The surface that the binder covers is mostly helical: a greasy strip of isoleucine, proline and leucine, flanked by lysines and arginines, with a few acidic residues nearby. It belongs to UPF0200 protein CW711_04520, from an unclassified member of Candidatus Bathyarchaeota. The binder is a nanobody, a single antibody domain that reaches its target mainly through three loops, CDR1, CDR2 and CDR3. Structures and outcomes here are computed by a prediction model, not measured, and real binding may differ.

Target sequence: MVIGVTGMPGAGKATASEIVQEMGFSVIVMGDEVRAEAERRGLAVTPENLGKVMLQVRREEGPGVLAKRCIPKILKSKSRGVLIDGLRSLHEVEEFRRHFQNFKVIAIHASPKTRFQRLKRRCRRDDPKDWETFIERDRRELSVGIGDVIATADYMVVNEGTKSSLRRELRSLIKKILEEHDAR

Starting binder sequence: QVQLQESGGGLVQAGGSLRLSCAASGRTSNIYAMGWYRQAPGKERELVATILDKTYKEYADSVRGRFTIARDNAKNTVYLQMNSLNPEDTAVYYCNALQTRGDRAGGDEYWGQGTQVTVSS

Structure prediction before any mutation:
């Protein structure tokens, strides 16, 4: 079973990862391929460099490149399922659907104001400190196609409430997806 | 079931070249990726190179620029051209193949029996 998750930065994708790991799934983070590429290029792993590499590798090797790099890792997984965290373009969705039957995409949405406030409170080293930096990151994500993935996802979960509320909704949805897959 | 058979290993002097081949047989449809791993004595098996359906290639940093992976889908065969060999490249080289099943997560992973490459100084 392979499930994809997408959402703008700060929307709550990590909660989906936590839930599926509790269910015995592996999580493959597409952003790890960007970090690995930055390291191969001799670049420090900073938000600015990751943003540049994210765009450059797609231009150089095609818009589906990160999905292609993830597929061998999916195929080597011995877990009962895999969650793909960080879908950003329909080219990536198409690549996964070519190889995995019934590939489902879950979009997690929260408003820009809510996402900014969550990232600001979290205050990690690579989180934006001001609105302008936050919007610049959003624009970069949109530029590679994440809006199309969110808009055409198989499922949408709105995360404007508590983490507990999101967790209950996601757990219910993921269980439903698993039951539909297992019933085939 | 897929069977993998390596060939082309051997003894070579530092600075020399070898070309490894690995042929896949059996139910070879839907082989998504083929590649090479190596294991030196006392070390864990490590990725050397992998090639996807035809265009994407990945190399370990230690071999980038010296090794070239290629795939002939008509023959279900993967090749590893190894140039500028040094003694640190001495290992058993294993062919690997990843096959999609289409109807489930994960896939089938196959390994060859390995071929010894020894680089003398």
């Amino acid at each position: 079973m392979v499930i994809g998750v997408t959402g703008m930065p700060g929307a709550g994708k990590a909660t989906a990862s936590e839930i599926v790991q509790e269910m015995g799934f592996s999580v493959i983070v597409m952003g790890d391929e960007v970090r690995a590429e930055a390291e191969r290029r001799g670049l420090a792993v900073t938000p600015e460099n990751l943003g540049k590499v994210m765009l450059q590798v797609r231009r150089e090797e095609g818009p589906g490149v990160l999905a292609k790099r993830c597929i061998p890792k999916i195929l080597k997984s011995k877990s009962r399922g895999v969650l793909i965290d960080g879908l950003r373009s329909l080219h990536e969705v198409e690549e996964f659907r070519r190889h995995f039957q019934n590939f489902k995409v879950i979009a997690i949405h929260a408003s820009p104001k809510t996402r900014f406030q969550r990232l600001k409170r979290r205050c990690r080293r690579d989180d934006p400190k001001d609105w302008e930096t936050f919007i610049e990151r959003d624009r970069r994500e949109l530029s590679v196609g994440i809006g199309d993935v969110i808009a055409t996802a198989d499922y949408m979960v709105v995360n404007e409430g508590t983490k507990s509320s999101l967790r209950r909704e996601l757990r219910s949805l993921i269980k439903k997806i698993l039951e539909e897959h297992d019933a085939r | 079931q897929v069977q993998l058979q390596e060939s082309g290993g051997g003894l070579v002097q530092a600075g020399g070249s070898l070309r490894l081949s690995c042929a896949a047989s059996g139910r070879t449809s839907n082989i998504y990726a083929m590649g090479w791993y190596r294991q030196a004595p006392g070390k864990e098996r490590e990725l050397v190179a992998t090639i996807l359906d035809k265009t994407y290639k990945e190399y370990a940093d230690s071999v980038r620029g010296r090794f070239t992976i290629a795939r002939d889908n008509a023959k279900n065969t993967v090749y590893l051209q190894m140039n500028s060999l040094n003694p640190e490249d001495t290992a058993v080289y294993y062919c690997n193949a990843l096959q999609t099943r289409g109807d489930r997560a994960g896939g089938d992973e196959y390994w060859g029996q390995g071929t010894q490459v020894t680089v003398s100084s």

Residues are numbered sequentially along each chain, not by an antibody scheme.

In the starting model, the binder's Tyr32 (CDR1) lies against the target's Ile71, Pro72, Leu75 and His99. In CDR2, Leu52 rests on Lys68 and Pro72, and Tyr56 on Arg69. In CDR3, Leu98 covers Pro72 and Lys76, Thr100 meets Leu75, and the backbone of Gly107 hydrogen-bonds with that of Leu75. From the framework, Tyr37 hydrogen-bonds to Lys76. Each variant below is built from the best design so far and compared with it.

Variant 1: G106R

G106R replaces a CDR3 glycine with a long, positively charged side chain, and the variant ranks worse than the starting design, which is kept. Gly106 makes only slight contact with the target's Ile74, Leu75 and Ser77. With Arg106 the model does not settle on a reliable placement, so the contacts cannot say why the edit fails here.

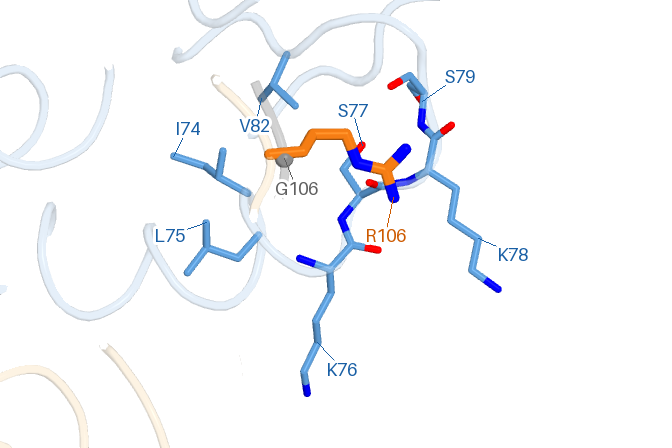
G106R laid onto the earlier design's pose, with the old side chain in gray, the new one in orange and target residues, including Ile74, Leu75 and Ser77, in blue. Throughout, dashed lines are the polar contacts of just the one model drawn; some don't hold up in repeat predictions, and the text doesn't count them.

Variant 2: N96L

N96L swaps a polar CDR3 residue for a greasy one and is computed to be unfavorable, so the best design so far is unchanged. Asn96 has no steady contact with the target, and the pose with Leu96 is uncertain. Perhaps a greasy side chain gains little where it has no clear partner.

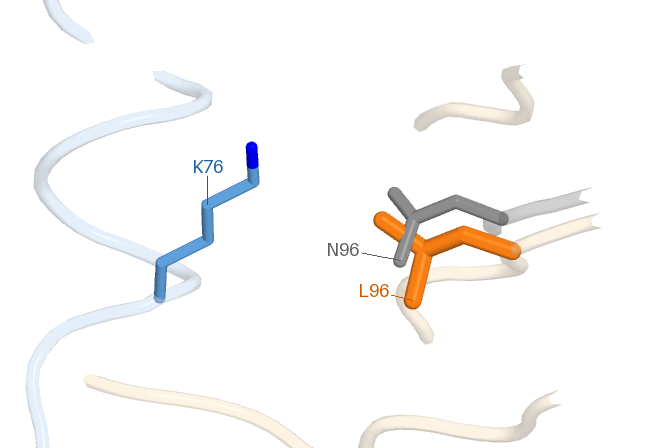
N96L, shown with the target's Lys76.

Variant 3: G107Y

G107Y puts a large aromatic side chain on a CDR3 glycine and underperforms in silico; it is not carried forward. Gly107 pairs with Leu75 of the target, backbone to backbone. The model gives no dependable pose for Tyr107, but a likely reason is bulk: a big side chain may not fit where the two chains run so close.

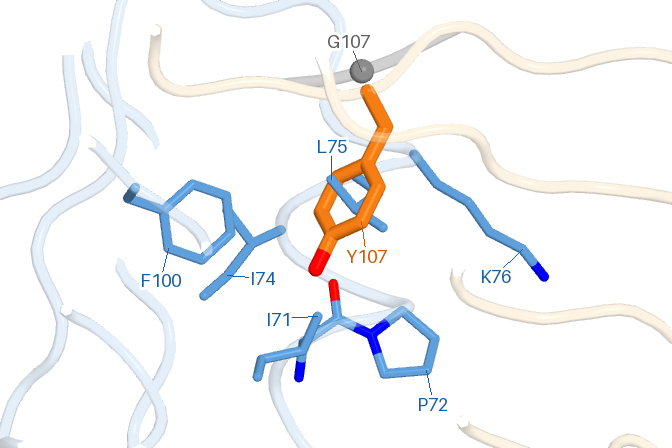
G107Y laid onto the earlier design's pose, near the target's Ile71, Pro72, Ile74 and Leu75.

Variant 4: Y32W

Y32W exchanges one CDR1 aromatic for a larger one and is predicted to be harmful, so Tyr32 stays. Tyr32 sits on the greasy strip, touching Ile71, Pro72, Leu75 and His99. Trp32 is also aromatic, yet its placement is left unresolved. It may simply be too large for the space that tyrosine fills.

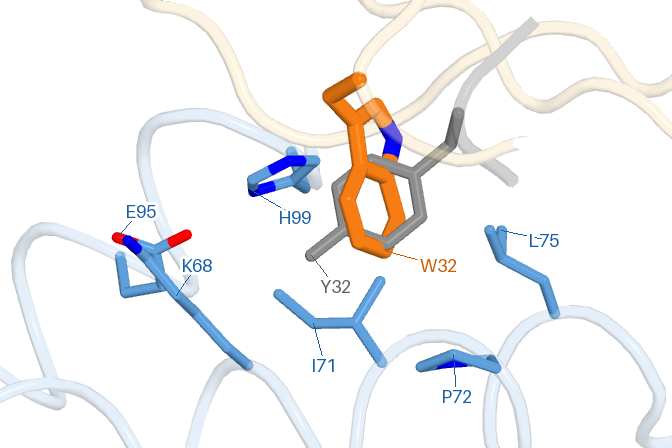
Y32W, shown with the target's Ile71, Pro72, Leu75 and His99.

Variant 5: Y56V

Y56V trims a large CDR2 aromatic to a small greasy residue, and it ranks far better, becoming the best design so far. Tyr56 rests on Arg69, whereas Val56 nestles against Val65 and Lys68. The neighbors shift too: Leu52 moves from Lys68 to Arg69, and Asp53 now meets Lys68. Less welcome, the binder's Glu58 comes near the target's Glu33, which is also negative. A compact greasy side chain plausibly suits Val65 better than a bulky ring does.

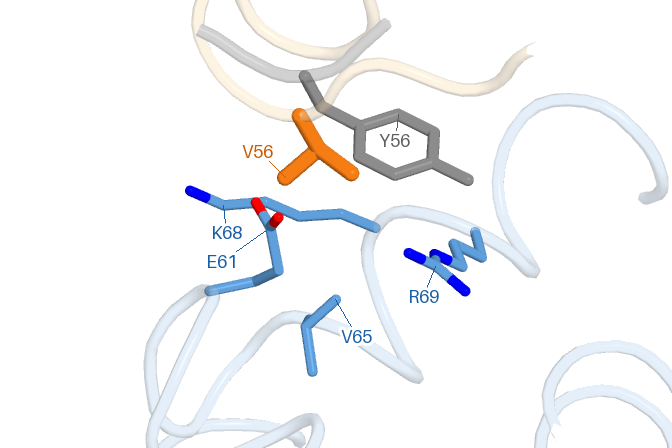
Y56V, shown with the target's Glu61, Val65, Lys68 and Arg69.

Variant 6: D53Q + T100I

D53Q + T100I changes one residue in CDR2 and one in CDR3, and the pair outperforms the best design so far in silico, so both edits are carried forward. Asp53 forms a salt bridge with Lys68 but also lies near Glu95, another negative charge. The neutral Gln53 touches Lys68, Glu95 and His99 only lightly. Ile100 keeps the contact with Leu75 and adds His99. Meanwhile, Tyr32 gives up its hydrogen bond to the backbone of Lys68 and its contact with Leu75, and gains a hydrogen bond to Glu95. Easing the repulsion at Glu95 may help, but the two edits are not separated, so neither can claim the gain.

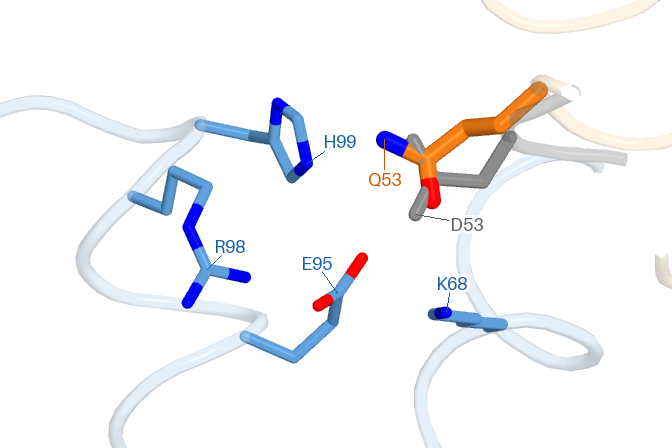
D53Q from the D53Q + T100I variant, shown with the target's Lys68, Glu95, Arg98 and His99.

Variant 7: L98V

L98V shortens a greasy CDR3 side chain and ranks far worse, leaving the best design so far in place. Leu98 covers Pro72 and the side chain of Lys76. No trustworthy pose emerges with Val98. The smaller residue probably cannot cover both neighbors as well.

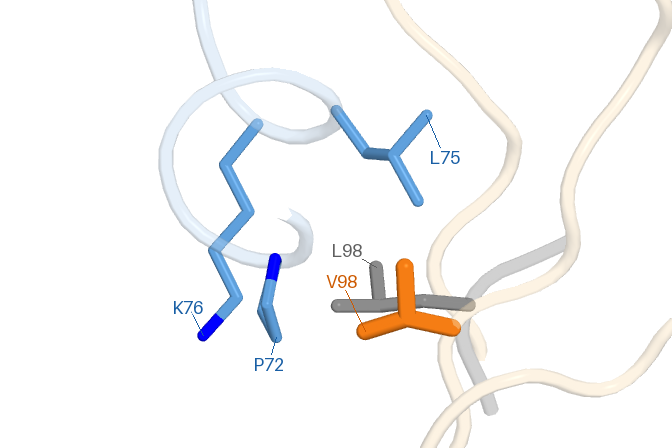
L98V, shown with the target's Pro72, Leu75 and Lys76.

Variant 8: S29F + K54G

S29F + K54G adds an aromatic in CDR1 and removes a charged side chain in CDR2; together the edits are computed to be strongly unfavorable and are dropped. Neither Ser29 nor Lys54 has a steady target contact beforehand, and the variant's pose is unreliable. The contacts therefore do not explain the loss, nor show which edit causes it.

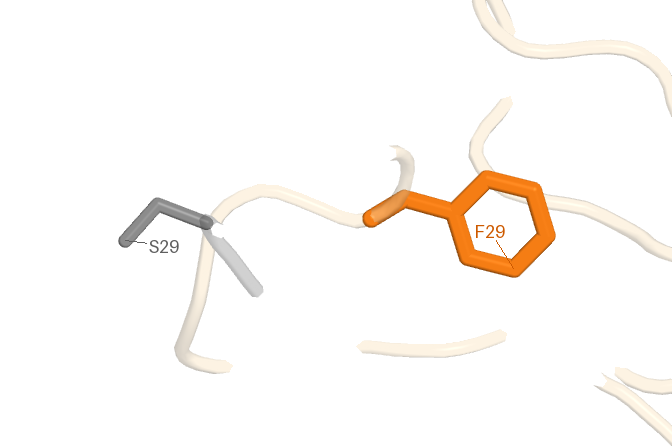
S29F from the S29F + K54G variant, laid onto the earlier design's pose, with no target residue close enough to be drawn.

Variant 9: A105I

A105I enlarges a small CDR3 residue and is predicted to be very harmful, so Ala105 remains. Ala105 rests on Val82 alone. Ile105 touches Ile74, Arg80, Gly81 and Val82, and its backbone hydrogen-bonds with that of Leu75. Asp103 also gains contact with Gln101, while Gly102 loses its backbone pairing with that same residue. On balance the contacts look richer, so they do not account for the result. More contact is not always a better prediction.

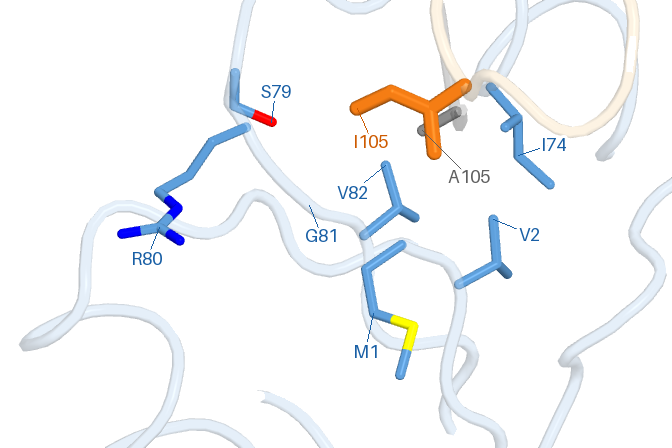
A105I, shown with the target's Ile74, Arg80, Gly81 and Val82.

Variant 10: Y32Q

Y32Q replaces the CDR1 aromatic with a polar, non-aromatic side chain, and it underperforms by a wide margin in silico; Tyr32 is kept. In the best design so far, Tyr32 lies on Ile71, Pro72 and His99 and hydrogen-bonds to Glu95. Gln32 has no well-defined pose. It can still form hydrogen bonds, but it lacks the ring, which probably matters on this greasy strip.

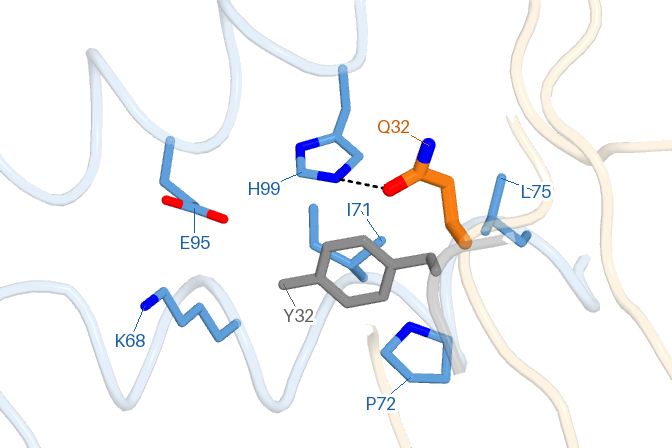
Y32Q, shown with the target's Ile71, Pro72, Glu95 and His99.

Variant 11: L52I

L52I swaps one greasy CDR2 residue for another of the same size but different shape. It ranks better and becomes the best design so far. Leu52 touches Arg69 and Pro72; Ile52 keeps both and adds Lys68. The branched side chain may simply fill this spot more fully.

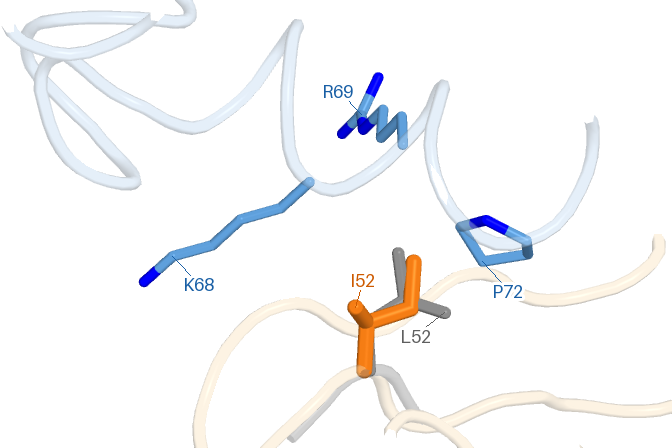
L52I, shown with the target's Lys68, Arg69 and Pro72.

Variant 12: Q53G

Q53G removes a CDR2 side chain altogether and is computed to be highly unfavorable, so Gln53 stays. Gln53 hydrogen-bonds to Lys68, while Gly53 merely brushes it. Thr55 picks up a hydrogen bond to Lys68 and Asp103 a contact with Phe100, but Ile52 loses Arg69 and Gly102 loses its backbone pairing with Gln101. The missing polar side chain is a likely part of the cost.

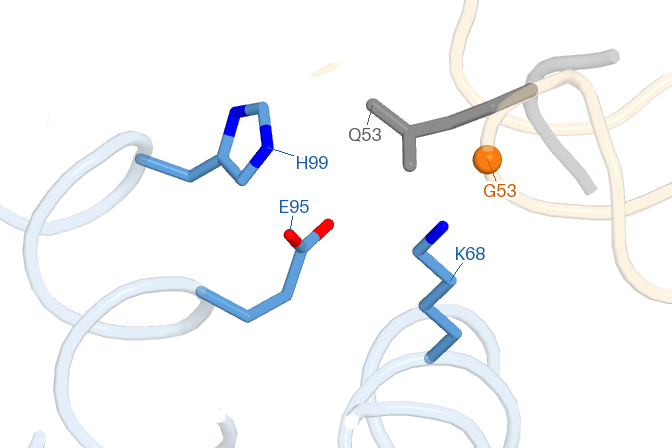
Q53G, shown with the target's Lys68, Glu95 and His99.

Variant 13: G102T

G102T gives a CDR3 glycine a branched side chain and ranks far worse; it is not adopted. Gly102 pairs with Gln101 through the backbone, and Thr102 keeps only a faint contact there. Ala105 also loses Val82, and Gly107 its backbone bond with Leu75. The added bulk probably disturbs a loop that needs to lie close to the target.

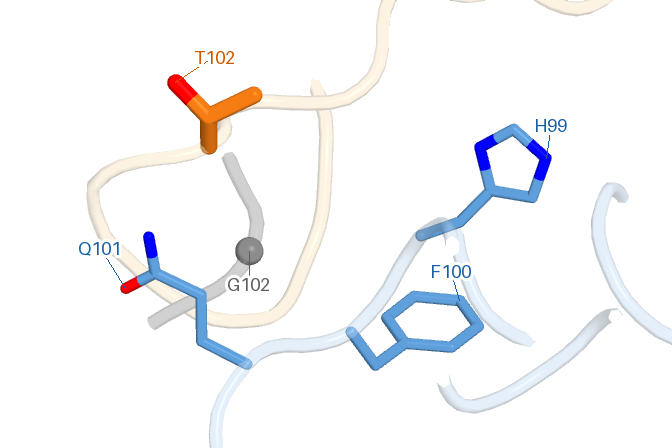
G102T, shown with the target's His99, Phe100 and Gln101.

Variant 14: G106R

G106R, now tried on a binder that carries Val56, Gln53, Ile100 and Ile52, is predicted to be helpful and becomes the best design so far. Gly106 has only slight contact with Ile74, Leu75 and Ser77, while Arg106 lies along Lys78. Two positive side chains are not an obvious match, so this contact does not explain the gain. The same edit is unfavorable on the starting design, so its effect seems to depend on the rest of the binder.

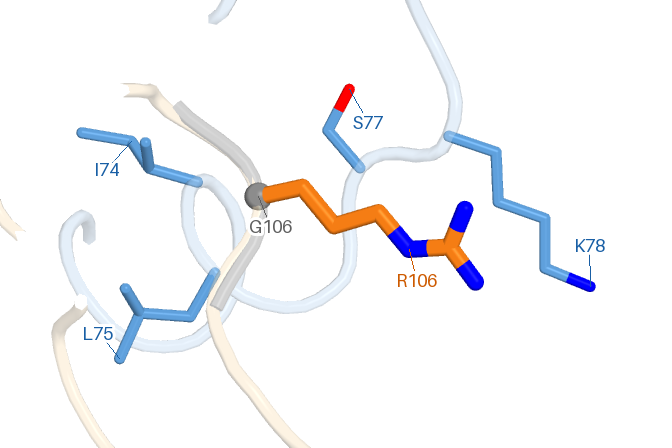
G106R on the later design, shown with the target's Ile74, Leu75, Ser77 and Lys78.

Variant 15: Y32W

Y32W, tested on this later design, is again predicted to be harmful, this time by a large margin, and Tyr32 stays. Tyr32 now touches Lys68, Ile71, Pro72 and His99 and hydrogen-bonds to Glu95. The model cannot place Trp32 with any certainty. As before, its larger size is a plausible reason.

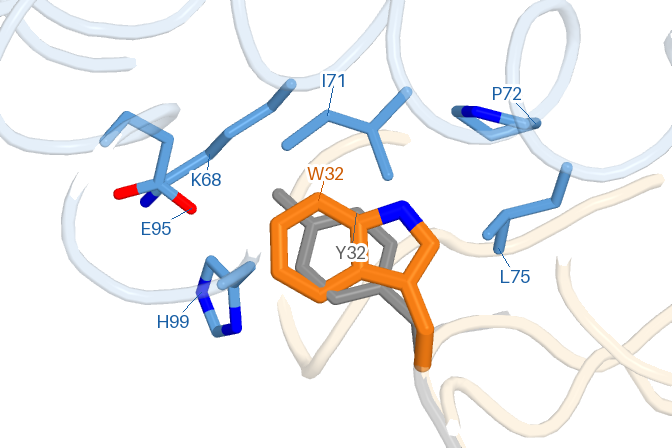
Y32W laid onto the earlier design's pose, near the target's Lys68, Ile71, Pro72, Glu95 and His99.

The overall best

The best design overall is the one from variant 14, carrying L52I + D53Q + Y56V + T100I + G106R. It is predicted to rank far better than the starting design.

Final binder sequence: QVQLQESGGGLVQAGGSLRLSCAASGRTSNIYAMGWYRQAPGKERELVATIIQKTVKEYADSVRGRFTIARDNAKNTVYLQMNSLNPEDTAVYYCNALQIRGDRARGDEYWGQGTQVTVSS

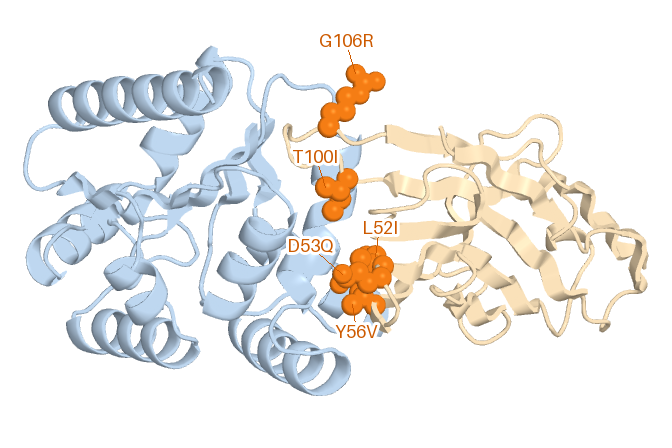
The whole final complex, with the target in pale blue, the binder in pale orange and the side chains that differ from the start as orange spheres.

What this target wants from a binder

The predictions favor a greasy center with polar contacts around it. Position 32 carries much of the interface and calls for tyrosine: glutamine lacks the ring, and the larger tryptophan fails on two backgrounds. Position 98 favors leucine over the shorter valine, to cover Pro72 and Lys76. In CDR2, isoleucine at 52 and valine at 56 suit the patch formed by Val65, Lys68, Arg69 and Pro72.

Position 53 favors a neutral polar side chain that can reach Lys68; glycine is much worse. Glutamine there and isoleucine at 100 arrive together, so their separate worth stays open.

In CDR3, keep glycine at 102 and 107, where the backbone pairs with the target, and keep alanine at 105. Arginine at 106 is favored only on the later design, so test such an edit again as the binder changes.

Avoid bulk where the backbone lies close to the target, and do not judge an edit by its number of contacts alone. Watch for matching charges as well: the binder's Glu58 bridges to Arg69 but sits near Glu33, and its Arg64 lies near Arg40. Neither position is tested here.